The target is a glycosyltransferase 2-like domain-containing protein from Streptomyces.

Target sequence: MSVVIPTHPPRASKLRRALASVCAQTLQPVAILVENDIDRTGSAATRNRALAHVTTEWVAFLDSDDQLLPHHLERLTMEALKTGADVVYPLPRVIGPDGRIVPRHHDWGGGPEFDPDYLRTNSHIPVNSLVRTELAVQVGGFVFHRDTTGAVNDDHGFYLRLLEAGAHFAHIHEETFLWHHHGYGSPGRDGNTSGQPSRW
Starting binder, an 80-residue minibinder: MKREFKQGDQTLIIEDGEPYLIGKPIIIENVSPEIMKKLFKLLYGDKVEEYLKENKSLYTPEELEAAKKKAEELEKELEK

The predicted pose of the binder on its target:
Amino acid sequence: MSVVIPTHPPRASKLRRALASVCAQTLQPVAILVENDIDRTGSAATRNRALAHVTTEWVAFLDSDDQLLPHHLERLTMEALKTGADVVYPLPRVIGPDGRIVPRHHDWGGGPEFDPDYLRTNSHIPVNSLVRTELAVQVGGFVFHRDTTGAVNDDHGFYLRLLEAGAHFAHIHEETFLWHHHGYGSPGRDGNTSGQPSRW
Amino acid sequence: MKREFKQGDQTLIIEDGEPYLIGKPIIIENVSPEIMKKLFKLLYGDKVEEYLKENKSLYTPEELEAAKKKAEELEKELEK
């Protein structure tokens, strides 16, 4: 698989820990693609530019302000092979603003099994997933979306289009990555629920 | 201190411990233990202890041991 890491100029220090977490994986990727949004086109466009360079069967997305736990790529890959799924997603381990682990909200990964009806009504699948590359490309990758709270949420639309295309989803109900969350709406990203006009 | 990781026409720069990109995206293909060692060394130098210390409170004991084992493997890959 290839690991895609979208970033933009304010996140350089966070990129260090994201890259280090890829180096520490028990299963190595065959490629790492880091896309820097110098022109400030937004997270969706940045992920899509990186996706266009992926040549492997599988792509794993990693936001530059997050970290993978050591077995993330191995667990997701093994689940994809075991189940024949086209999309495999895990749970986050959520880190609050004080650097402490905080309780996971149900909208952060959902219940023990994939529920397509829940996906249709609730954004709960983290972008830190493993996806079959040809399907990610077929559905047009990520498209800019601002949800009803004002937050940028282009990952929900991506998963909805994958579902509509007939993709098989599998869930690993295990924490496999660290989400550095600064409150509701992911304040580590521009354009959260604060009403700011950022496309990140 | 400024360090560089070059892959084809792309350069990842670490300046004062902070990574940033010059120019086009970084595309690291045909990843190997040697490439991963060079990248890890760019990010943390020879300080496996610093990497482990930063993650100690966030990882389970099992996860920390897996990260430690992998970091030690990368250090030993080019020992000669």

Nothing here was measured: the structures are computed, and the effect of each sequence change is inferred from how favorably a structure prediction model rates the interface.

Q: The first design is L21V + P25A + V31I. In the binder's strand 3, L21 packs on target N36; in strand 4, P25 packs on E35; in the loop that follows, V31 packs on V30 and A31 and pairs backbone to backbone with V30. What do the three edits do together?

A: The modelled interface improves by a wide margin, and all three edits carry forward into the parent sequence. V21 now packs on V34 as well as N36, and its backbone hydrogen-bonds to N36. A25 still packs on E35. I31 keeps its pairing with V30, adds a backbone hydrogen bond to Q28, and reaches Q28 and I32. The extra bulk of isoleucine probably helps it cover more of this nonpolar strand, but the edits came together, so none can claim the credit alone.

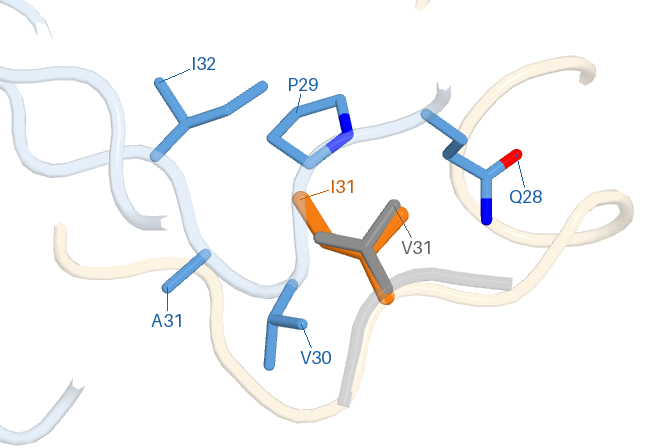
Close-up of V31I, with the old side chain in gray, the new one in orange and target residues Q28, P29, V30, A31 and I32 in blue. Dashes in these pictures mark polar contacts in a single prediction; the text counts only contacts that most of the models share.

Q: Next comes E29G + Y59L + K70Q. E29, in strand 4, only grazes V30, A31 and T55. Y59, in the loop before helix 3, hydrogen-bonds to Q67 and packs on L69, P70 and L178. K70, in helix 3, packs on A24. How does the design fare?

A: It comes out far behind in the prediction, so the parent sequence stands. L59 keeps only L69, losing P70, L178 and the hydrogen bond to Q67. Q70 does gain a hydrogen bond to the backbone of Q25, and G29 changes little. A likely factor is that leucine lacks both the aromatic ring and the hydroxyl of tyrosine, though the design doesn't isolate that edit.

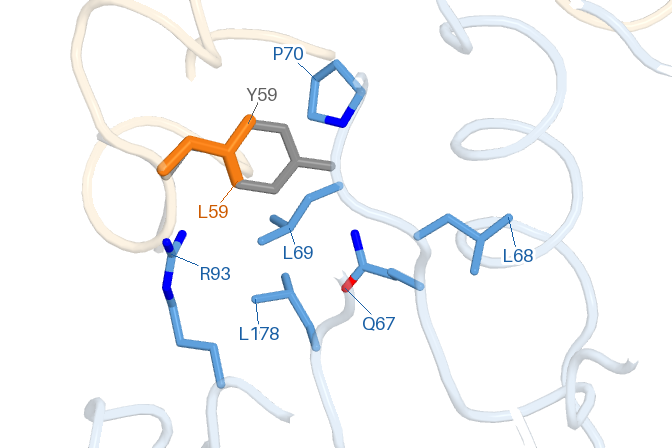
Close-up of Y59L, with target residues Q67, L68, L69, P70, R93 and L178.

Q: Y44N is a single edit in helix 1, where Y44 packs on target R16 and A20. Can a small polar side chain take over?

A: Y44N is predicted to weaken binding, and the parent sequence is kept. N44 has only slight contact with R16 and A20, and M36 loses its packing on V22. Asparagine is probably too small and too polar to replace the broad aromatic surface.

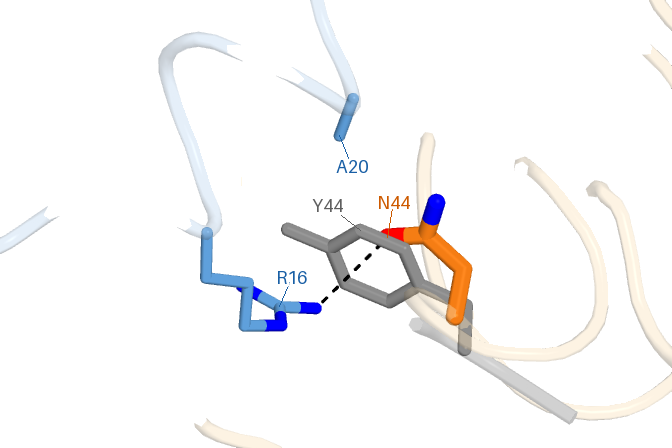
Close-up of Y44N, with target residues R16 and A20.

Q: L12F + M36A + Y44H changes strand 2 and helix 1. L12 lies close to L15 and L19 with little real contact; M36 packs on V22, C23, Q28, P29 and I32; Y44 packs on R16 and A20. What is the combined effect?

A: Binding is predicted to diminish greatly, and none of the edits is retained. F12 gains packing on L19, but A36 is left with faint contacts to C23 and Q28, and H44 keeps only A20. Alanine's short side chain plausibly leaves much of the methionine's nonpolar surface unfilled, although the loss can't be divided among the three edits.

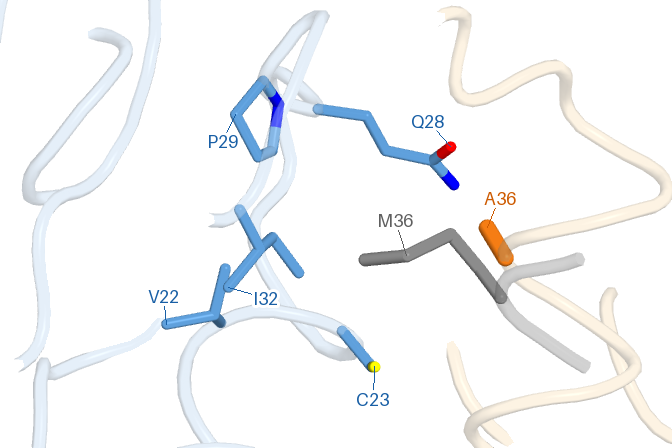
Close-up of M36A, with target residues V22, C23, Q28, P29 and I32.

Q: P19V is made alone in strand 3, where P19 packs on L15, R16 and L19. Does valine do as well?

A: Here the edit is predicted to be harmful, and P19 stays. V19 holds L15 and R16 but lets go of L19. Elsewhere, I31 loses its contacts with Q28 and E54 loses a salt bridge with R16, while K24 gains one with D39. Valine's smaller nonpolar contact is a possible cause, but the scattered changes leave the result only partly explained.

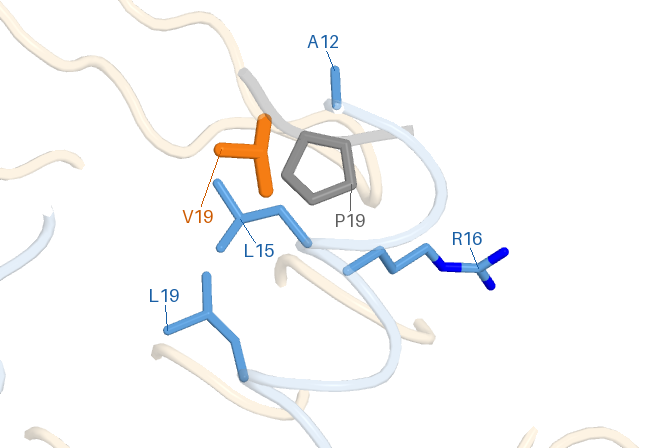
Close-up of P19V, with target residues A12, L15, R16 and L19.

Q: G23R + I31E + Y44M + L74I touches two loops and two helices. G23's backbone hydrogen-bonds to N36; I31 packs on Q28, V30, A31 and I32 and pairs with V30; Y44 packs on R16 and A20; L74 just brushes C23. What follows?

A: The modelled interface deteriorates sharply, leaving the parent sequence unchanged. E31 has no lasting target contact, R23 loses the hydrogen bond to N36, M44 keeps A20 but not R16, and I74 touches nothing steadily. A charged glutamate is likely a poor match for the nonpolar strand around V30 to I32, though the other edits may share the blame.

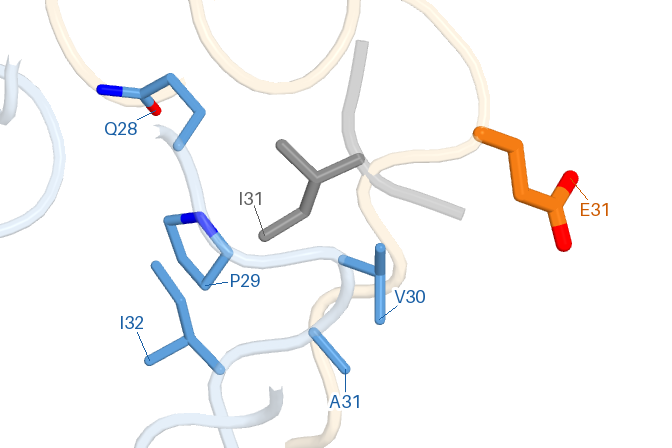
Close-up of I31E, with target residues Q28, P29, V30, A31 and I32.

Q: G17Q + K24T + I31F + F40M is the next set. G17 has little contact with R16; K24 pairs backbone to backbone with N36 and packs on I38; I31 makes the contacts just described; F40, in helix 1, packs on C23. Does a larger nonpolar residue at 31 pay off in this company?

A: No, the design falls far behind in the prediction, and its edits are dropped. F31 packs on P29, V30 and I32 and keeps the pairing with V30, but loses A31 and Q28. T24 preserves the contacts of K24, M40 adds A20, and Q17 changes little. M36 also loses V22 and I32. Phenylalanine may be too bulky for the space isoleucine fills, but this set of edits can't prove it.

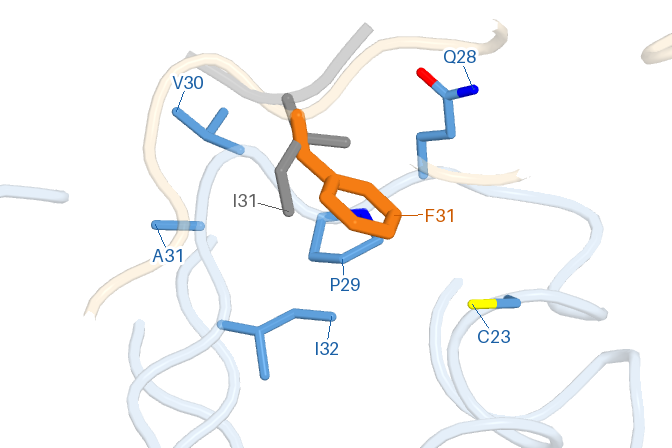
Close-up of I31F, with target residues C23, Q28, P29, V30, A31 and I32.

Q: P19I + V21L + I31V includes two returns to starting residues. P19 packs on L15, R16 and L19; V21 packs on V34 and N36, with a backbone hydrogen bond to N36; I31 spans Q28 to I32. What happens?

A: This combination is predicted to weaken binding, so the parent sequence remains. I19 packs on A12 and L15 but not R16 or L19, L21 keeps only its packing on N36, and V31 loses Q28. The shared loss of contact offers a plausible reason, without showing which edit matters most.

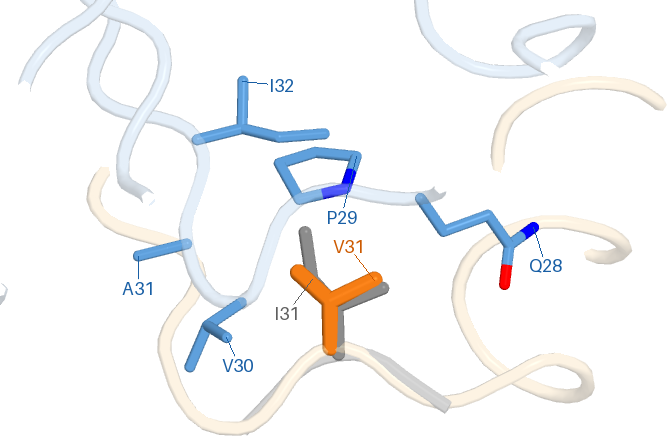
Close-up of I31V, with target residues Q28, P29, V30, A31 and I32.

Q: I26F + I28L + N55Q + A71L spans strand 4 and helices 2 and 3. I26 and I28 pair through their backbones with V34 and I32, and I26 also packs on V34. N55 hydrogen-bonds to Q67, while A71 has no steady target contact. How does it compare?

A: The design comes out ahead in the prediction, and all four edits join the parent sequence. F26, L28 and Q55 retain the contacts of the residues they replace, while L71 newly packs on C23 and A24. That added nonpolar contact is a reasonable explanation, but the gain belongs to the group.

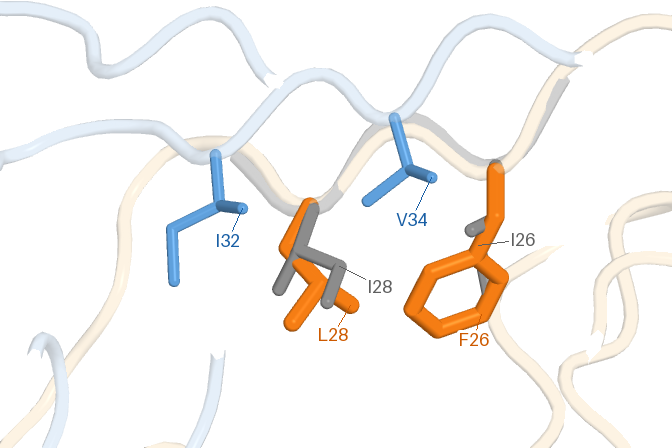
Close-up of I26F and I28L, with target residues I32 and V34.

Q: V21R + K24E + L28Y follows. V21 packs on V34 and N36 and has a backbone hydrogen bond to N36; K24 pairs with N36 and packs on I38; L28 pairs with I32. What do the new side chains change?

A: The edits are together predicted to be harmful, and the parent sequence holds. R21 has no steady target contact, and E24 keeps its backbone pairing but not I38. Y28 still pairs with I32. P19 loses L15 and R16 too. Large, charged arginine probably suits the spot beside V34 poorly, but the edits weren't separated.

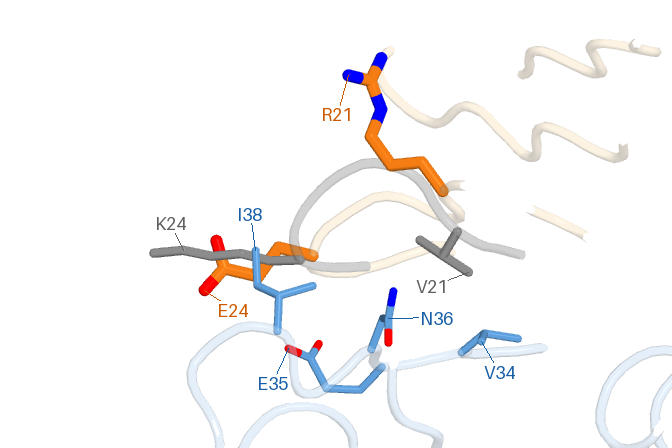
Close-up of V21R and K24E, with target residues V34, E35, N36 and I38.

Q: L71R is tested alone in helix 3, where L71 packs on C23 and A24. Could a positive charge find a better partner?

A: It finds one, a salt bridge with target E74, yet the modelled interface deteriorates greatly, and L71 stays. The packing on C23 and A24 disappears, as do the backbone hydrogen bonds from I31 and S32 to Q28. The new charge pair probably doesn't repay the lost nonpolar contact.

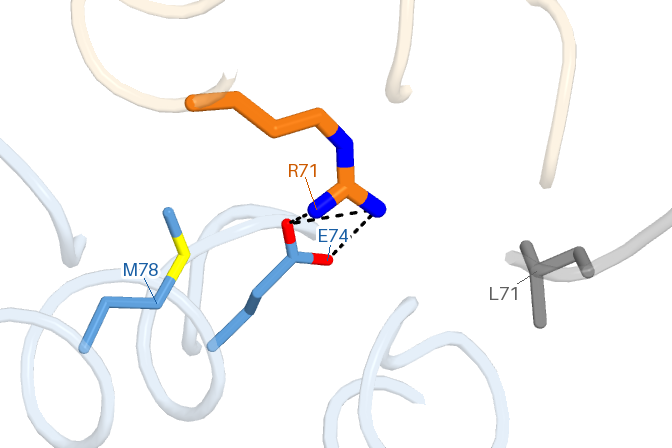
Close-up of L71R, with the old binder laid onto the new pose and target residues E74 and M78.

Q: L12N + E18P + K70R alters strands 2 and 3 and helix 3. L12 and E18 have only marginal contact with the target, near L15 and L19 and near R16 respectively; K70 packs on A24 and Q25. What is the net result?

A: The design is predicted to be harmless, with binding about the same, and the parent sequence is kept. N12 and P18 have no steady contact. R70 keeps its packing and adds hydrogen bonds to Q28 and the backbone of Q25, while P19 loses L15 and R16. Gains and losses may roughly cancel.

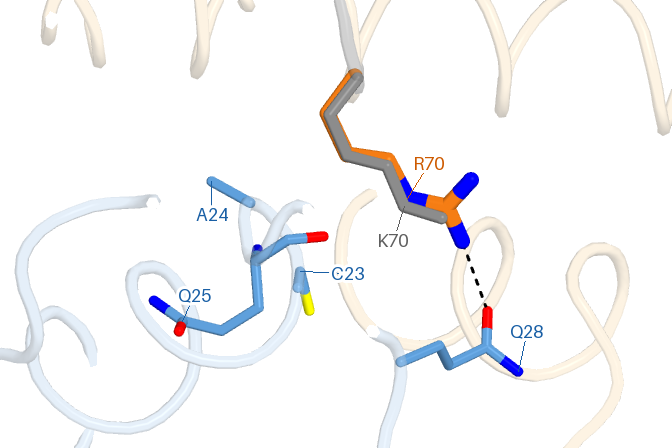
Close-up of K70R, with target residues C23, A24, Q25 and Q28.

Q: Y20W + Y59I + A67F puts two edits on largely open ground and one on an established contact. Y20, in strand 3, has no steady target contact; A67, in helix 3, lightly meets A24 and P70; Y59 packs on L69, P70 and L178. Do the new aromatics help?

A: Binding is predicted to diminish, and no edit carries forward. W20 packs on R11 and F67 on A24, L69 and P70, but I59 keeps only L69, and L71 loses C23. Losing the tyrosine's aromatic surface may outweigh the new contacts, though the design can't confirm it.

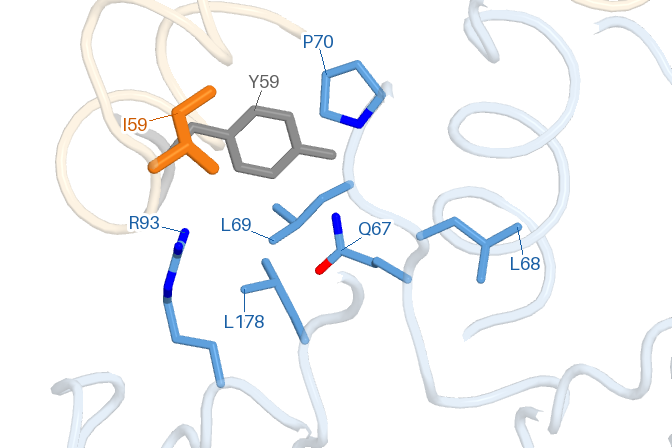
Close-up of Y59I, with target residues Q67, L68, L69, P70, R93 and L178.

Q: P19V returns as a single edit, now in a parent sequence that also has F26, L28, Q55 and L71. P19 packs on L15 and R16. Is the answer the same as before?

A: No. This time the edit is predicted to boost binding, and V19 enters the parent sequence. V19 packs on the same L15 and R16, while F26 loses V34 and F40 loses A20. The contacts don't explain the gain; the reversal suggests that the surrounding sequence matters.

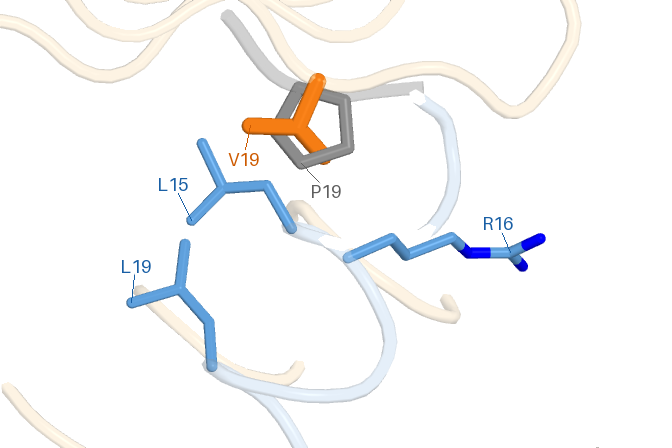
Close-up of P19V in the later parent sequence, with target residues L15, R16 and L19.

Q: Y20E swaps an aromatic for a negative charge in strand 3, at a position without steady target contact. Does it matter?

A: Hardly: predicted binding is about the same, and Y20 is kept. E20 makes no steady contact either, which fits the result, although Y59 gains a hydrogen bond to Q67.

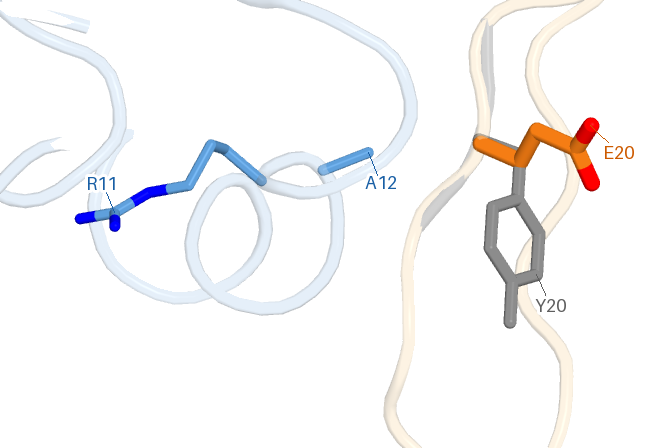
Close-up of Y20E, with target residues R11 and A12.

Q: P61K places a positive charge at the start of helix 3, where P61 has no steady target contact. What changes?

A: Practically nothing, and the parent sequence stays as it is. K61 is also without target contact, so a neutral prediction is unsurprising.

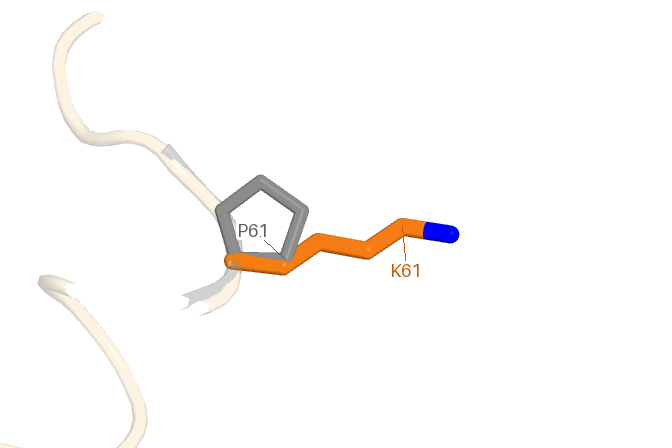
Close-up of P61K, with no target residue close enough to be drawn.

Q: Which sequence is the overall best, and how does it differ from the start?

A: It is the parent sequence that took in the second P19V. It carries P19V + L21V + P25A + I26F + I28L + V31I + N55Q + A71L and is predicted to bind far better than the starting binder.

Final binder sequence: MKREFKQGDQTLIIEDGEVYVIGKAFILENISPEIMKKLFKLLYGDKVEEYLKEQKSLYTPEELEAAKKKLEELEKELEK

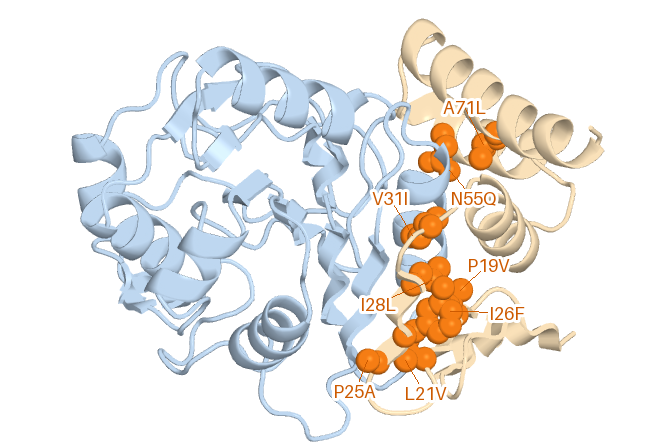
The whole final complex, with the target in pale blue, the binder in pale orange and the side chains that differ from the start as orange spheres.

Q: What does this target want from a binder?

A: The predictions favor a strand that pairs with target residues V30 to N36, flanked by helices offering nonpolar and aromatic side chains. At 31, isoleucine is the best supported choice: valine, phenylalanine and glutamate all appear in weaker designs, though always beside other edits. At 21, valine is favored over leucine or arginine, with the same caution.

On the helices, Y44 should stay aromatic; asparagine alone is predicted to weaken binding, and histidine and methionine occur in poorer designs. L71 should stay nonpolar, since arginine alone costs a great deal. M36 and Y59 also look worth keeping, though their replacements were never tested alone. Position 70 appears to tolerate lysine or arginine.

Position 19 depends on context: valine is predicted to hurt in one parent sequence and help in another, so it deserves retesting whenever its surroundings change. Positions 20 and 61 lie outside the steady contacts, and the single edits there have little predicted effect. Above all, avoid putting charge where the target offers nonpolar surface, and don't assume that a new salt bridge or hydrogen bond will repay lost packing.